The target is a ClpA/ClpB-like protein from Actinocorallia, possibly a single domain of it: MLERFTKEAREAVVRTQAEARELHHGEITTAHLLLGLFGPHSGSAGRALAAHGLSPDVLRPLVARQSGGLDPDALAAIGIDLDAVREATEATFGPGALDARPGGRRSGHIRFSAEAKKVLELALRQAIRHKQRFICDGHILLGLLMLPGSPAVAALRAAHVDLEALRADVEREVADLAA

The starting design is a 74-residue minibinder: MTKEEKREAIEFLKNWEDFSRSDIINIVLYFWYLAQGEKANYISDLLYYALDNDWESFKKAAKKFAEFLEKELQ

The site combines hydrophobic target residues (F5, V13, F112, L120, L124) with charged ones (R10, R111, K117, E121). The binder covers the hydrophobic patch with L29 and W32 from helix 2 and L47, Y48 and L51 from helix 3, while its R21 and D23 form salt bridges with target E121 and R111. All structures and binding effects here are computed, not measured. Target residues are always labelled as such; the rest are the binder's.

## Candidate 1

L29->M, Y33->A and D52->G make a much poorer predicted binder than the start. M29 keeps leucine's contacts with target F112 and L120, but A33 gives up packing on target Q17 and a hydrogen bond to target R21, and G52 hardly reaches target L124. The two truncations are plausible causes.

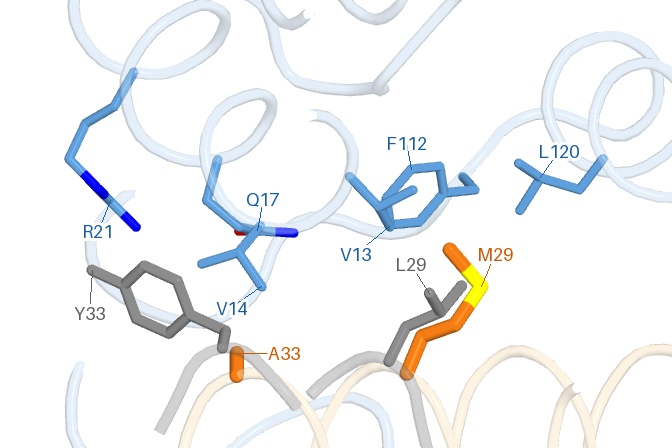
L29->M and Y33->A, old side chains gray and new ones orange, with target Q17, R21, F112 and L120 in blue. Each close-up shows one of several predicted models, with close polar atoms joined by dashes; the description keeps to bonds found in a majority of the models.

## Candidate 2

R21->K, L29->A and L47->A are predicted to be severely damaging. No reliable complex emerges. The leucines normally cover target F112, L120 and F5, and alanines probably leave that surface underfilled.

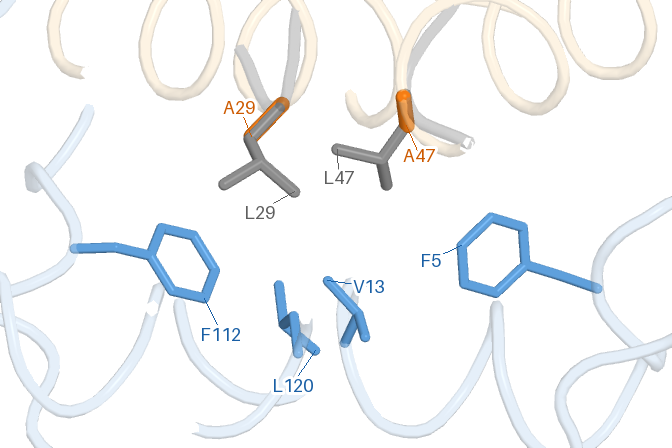
L29->A and L47->A overlaid on the earlier pose, near target F5, F112 and L120.

## Candidate 3

With Y33->F and E56->K, the design is a poorer predicted binder. F33 still lies against target Q17 but lacks the hydroxyl that bonded to target R21, and the binder shifts. Position 56, in helix 4, has no lasting target contact, though its charge reversal could contribute.

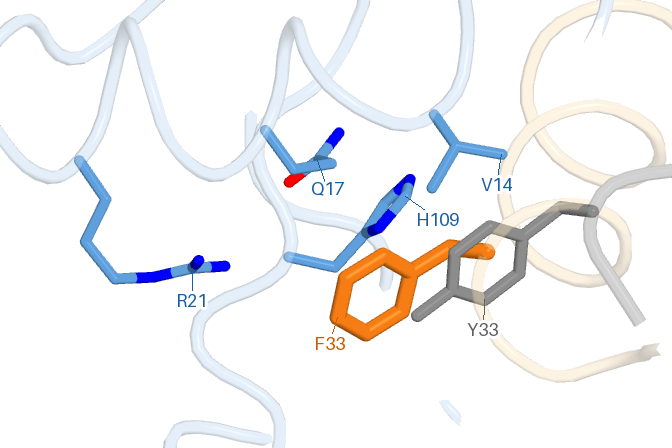
Y33->F beside target Q17 and R21.

## Candidate 4

L29->P with A40->E is predicted to be damaging. P29 keeps target F112 but trades target L120 for V13, and S22 loses its backbone hydrogen bond to target K117. Proline may strain helix 2, with a new salt bridge from E40 to target R10 perhaps offsetting some of the cost.

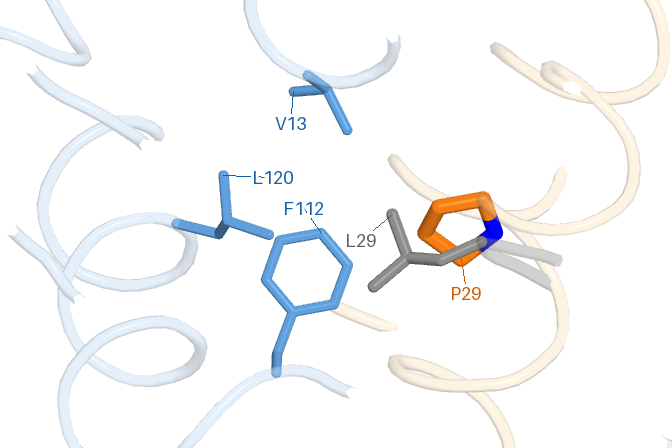
L29->P among target V13, F112 and L120.

## Candidate 5

R21->L, Y48->I and D52->E give a far poorer predicted binder, with no dependable placement. Leucine cannot form the salt bridge to target E121, and isoleucine probably cannot span target R4, L124 and I135 as the tyrosine does.

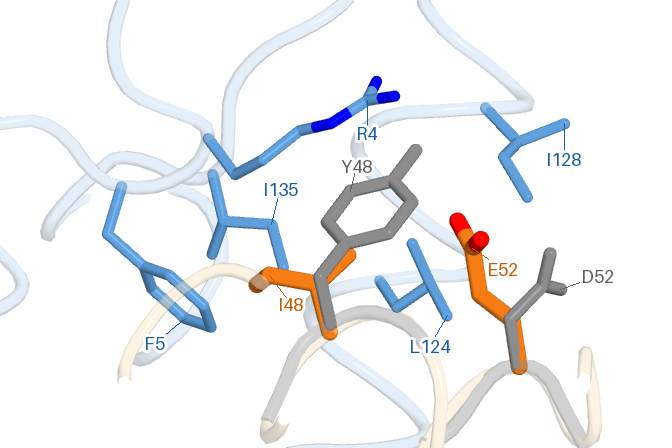
Y48->I and D52->E overlaid on the earlier pose, near target R4, L124 and I135.

## Candidate 6

I27->N, N41->Q and Y42->F give a better predicted binder, which becomes the working design. In helix 2, I27 had no stable partner, whereas the N27 amide hydrogen-bonds to target R106. In helix 3, Q41 only grazes the target's N-terminus and F42 makes no lasting contact. The new bond is the likeliest explanation, although no mutation is tested alone.

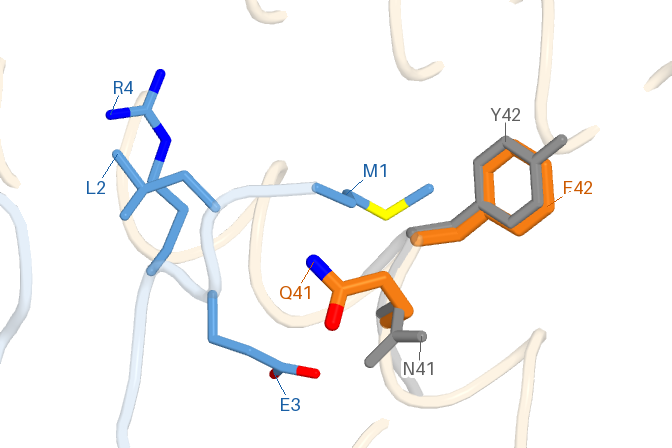
N41->Q and Y42->F near target L2, E3 and R4.

## Candidate 7

F31->R and D45->N are predicted to be strongly damaging. The old residues only brush target R106 and R4, yet the binder shifts, losing hydrogen bonds from N27 to target R106 and from the W32 backbone to target R10. Both mutations make the binder more positive, which may be unwelcome near these arginines.

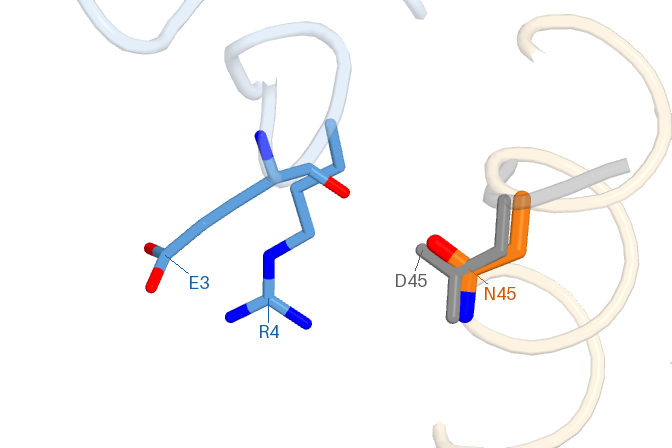
D45->N beside target E3 and R4.

## Candidate 8

Combining N26->Q, W32->R and Y48->I yields a much poorer predicted binder. Its placement is uncertain, so only the old contacts offer clues. Two aromatics leave the hydrophobic patch, an arginine replaces the tryptophan beside target R10, and the longer glutamine may miss N26's hydrogen bond to the target F112 backbone.

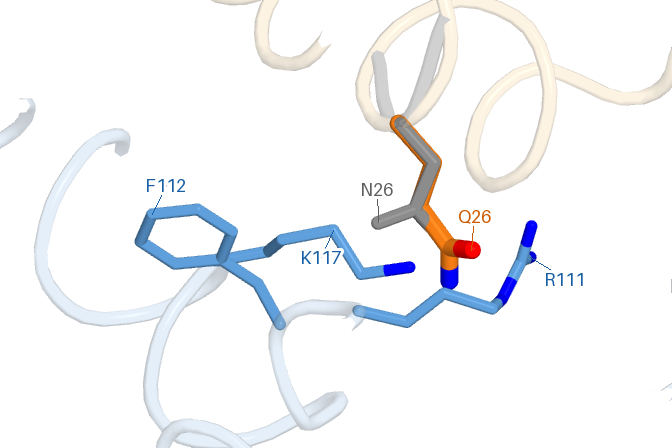
N26->Q overlaid on the earlier pose, near target R111, F112 and K117.

## Candidate 9

R21->K, Y33->Q and A40->E are predicted to be tolerated, with no clear gain, and are not carried forward. K21 preserves the salt bridge to target E121, suggesting that lysine was not candidate 2's main problem. Q33 exchanges packing on target Q17 for a hydrogen bond to target H109, E40 pairs with target R10, and Y49 bonds to target R4. Extra polar contacts need not help, since they compete with water.

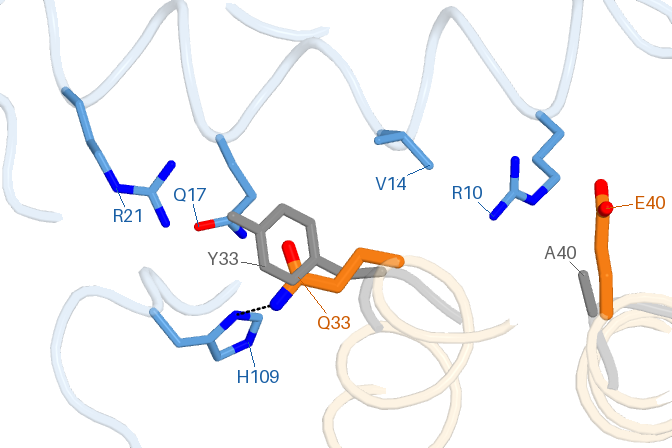
Y33->Q and A40->E with target R10, V14, Q17 and H109.

## Candidate 10

N26->H, Y33->H and L47->P are predicted to be very damaging, and no convincing complex forms. Proline probably disturbs helix 3 where leucine met target F5, while a histidine ring may not fit N26's place beside the target F112 backbone.

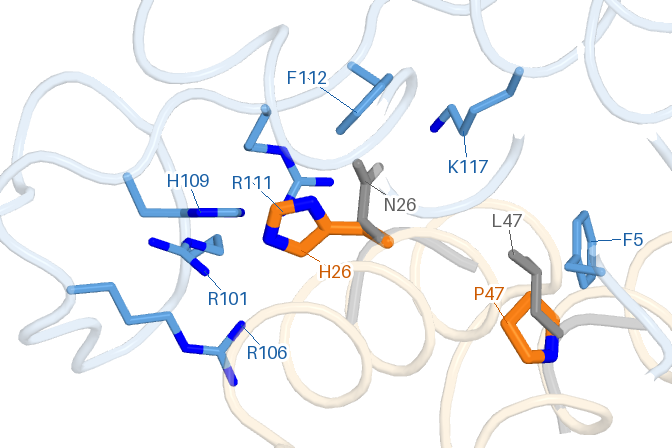
N26->H and L47->P overlaid on the earlier pose, near target F5, R111, F112 and K117.

## Candidate 11

The design carrying L29->A, W32->L and S44->G is a far poorer predicted binder. A29 no longer reaches target L120, and L32 loses target F5. The binder shifts, and the backbones of residues 32 and 35 release target R10. Smaller central side chains seem to unseat it, despite new contacts elsewhere.

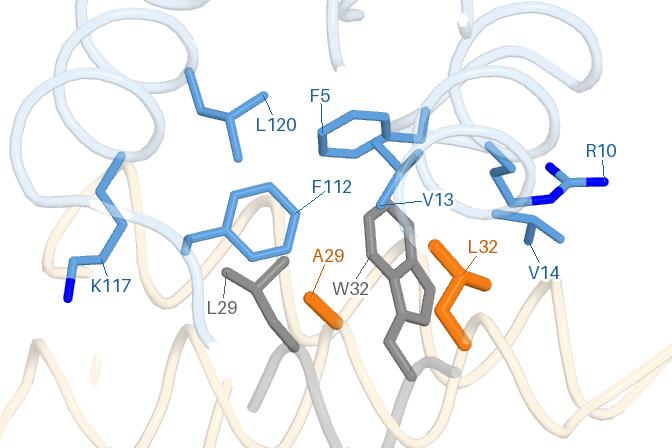
W32->L and L29->A against target F5, R10, F112 and L120.

## Candidate 12

E8->A, D23->E and L47->I produce a poorer predicted binder. A8 drops helix 1's salt bridge to target R106, and N27 and Y30 lose that arginine too. E23 keeps its charge but not its salt bridge to target R111, suggesting that length matters. I47 still meets target F5.

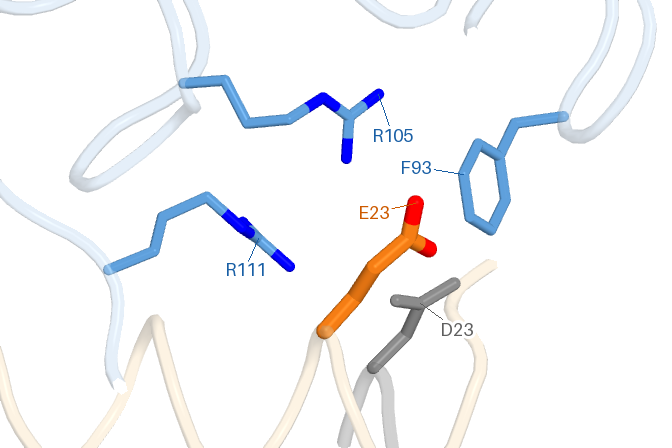
D23->E near target R105 and R111.

## Candidate 13

Y30->L, W32->I and S44->Q are predicted to be highly damaging. L30 retains target H109 but loses target R106, and I32 keeps almost none of tryptophan's packing on target F5, R10 and V13. A new hydrogen bond from Q44 to the target F5 backbone apparently cannot replace the two broad rings.

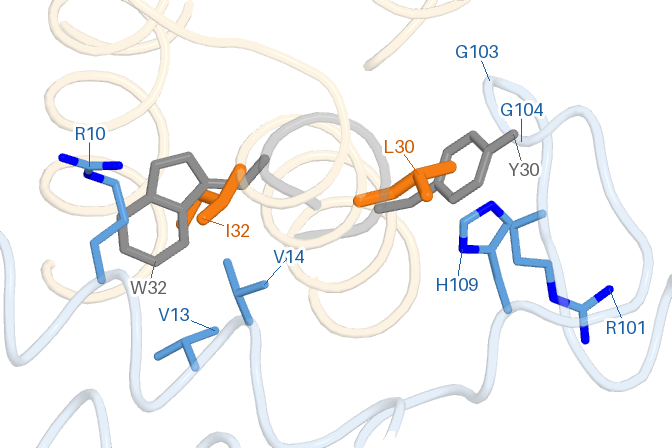
W32->I and Y30->L with target R10, V13 and H109.

## Candidate 14

D23->W plus L29->F makes a much poorer predicted binder that cannot be placed reliably. Tryptophan removes the charge paired with target R111, and phenylalanine may crowd target F112 and L120. Either could be responsible.

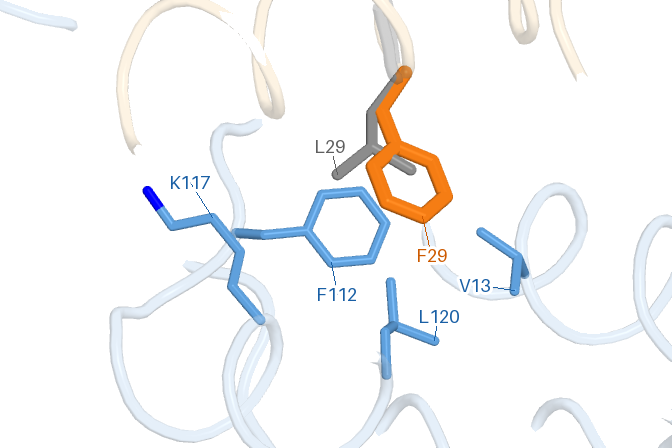
L29->F overlaid on the earlier pose, near target F112 and L120.

## Candidate 15

N27->L and L47->T are predicted to be severely damaging. Leucine cannot hydrogen-bond to target R106, consistent with the reading of candidate 6. T47 still touches target F5, but W32 and A35 lose their backbone bonds to target R10, so the smaller, more polar threonine may support that region less well.

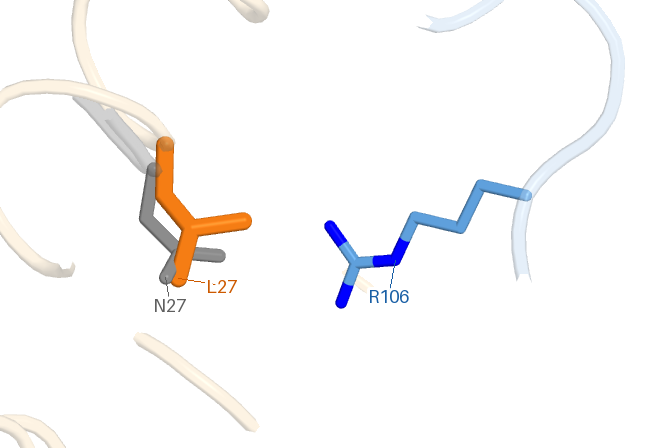
N27->L beside target R106.

## Candidate 16

Y30->N with D45->Q is a far poorer predicted binder. N30 hydrogen-bonds to target R105 and H109, and Q45 to the target L2 backbone, so the contacts do not readily explain so large a drop. Possible costs are the lost hold of residues 30 and 27 on target R106 and, as in candidate 7, the removal of an acid near target R4.

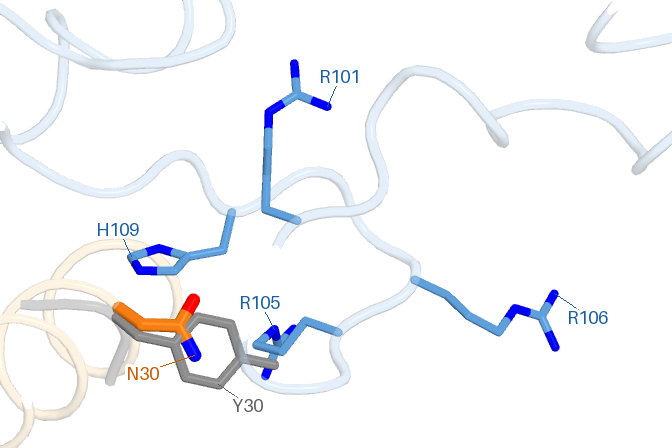
Y30->N among target R105, R106 and H109.

## Candidate 17

D23->S, N26->D and L29->N are predicted to be strongly damaging. S23 lets go of target R111, although D26 gains salt bridges to target R111 and K117. N29 loses target L120 and sets a polar amide against target F112, probably a costly mismatch.

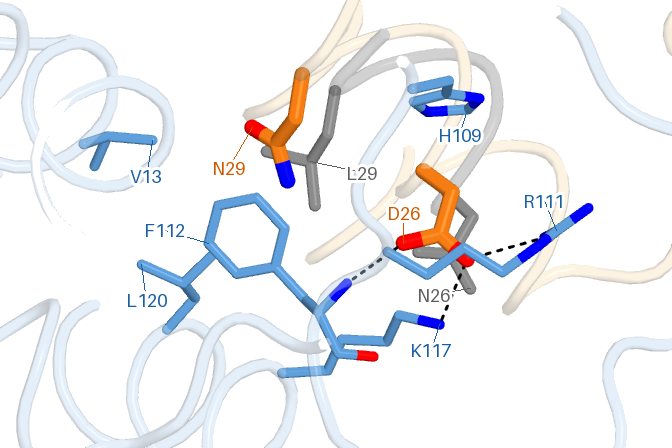
N26->D and L29->N with target R111, F112, K117 and L120.

## Candidate 18

Y33->E and S44->G are predicted to be advantageous, and both enter the working design. E33 gives up target V14 but stays against target Q17 and hydrogen-bonds to target H109. Q33 made that bond in candidate 9 without a net gain, so glutamate's charge, near target R21, may matter. G44, like serine, only skims target R4 and F5, but its contribution cannot be separated. Meanwhile, N26 trades its earlier contacts for a hydrogen bond to target K117.

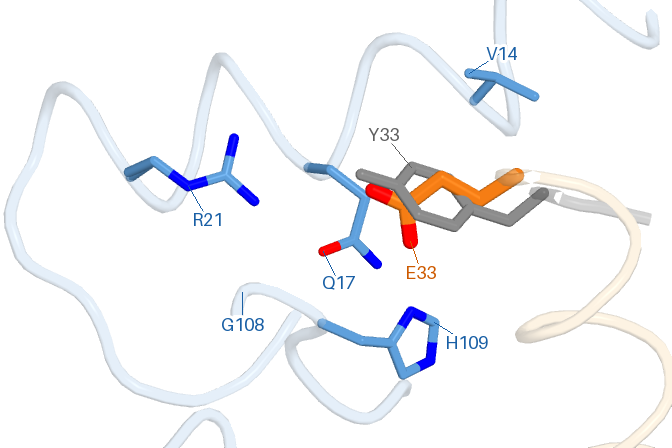
Y33->E among target V14, Q17, R21 and H109.

## The resulting design

Candidate 18 is the best overall and a far better predicted binder than the start, with a confidently modelled interface. It carries I27->N, Y33->E, N41->Q, Y42->F and S44->G.

Its sequence is: MTKEEKREAIEFLKNWEDFSRSDIINNVLYFWELAQGEKAQFIGDLLYYALDNDWESFKKAAKKFAEFLEKELQ

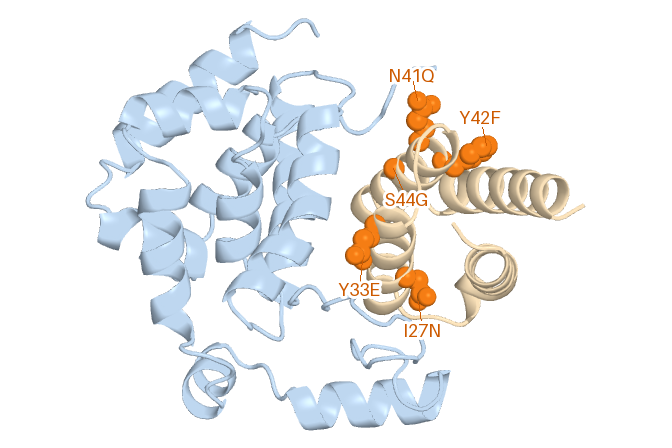
The final complex, with the target pale blue, the binder pale orange and side chains that differ from the start as orange spheres.

The predictions favor an intact hydrophobic centre: leucines at 29, 47 and 51 against target F112, F5 and L120, and large aromatics at 32 and 48. Around it, they favor partners for the target's polar side chains: E8, N27 and Y30 around target R106, a small polar residue at 26 for target K117, glutamate at 33 beside target Q17 and H109, and a positive residue at 21 for target E121.

Because the mutations come in groups, these preferences are inferences. With that caution, the predictions argue against shrinking the central side chains or making them polar, placing proline in the contact helices, and replacing the aspartates at 23 and 45 near target arginines. They favor adding polar contacts at the edge only while the central packing and the hold on target R10 and R106 are preserved.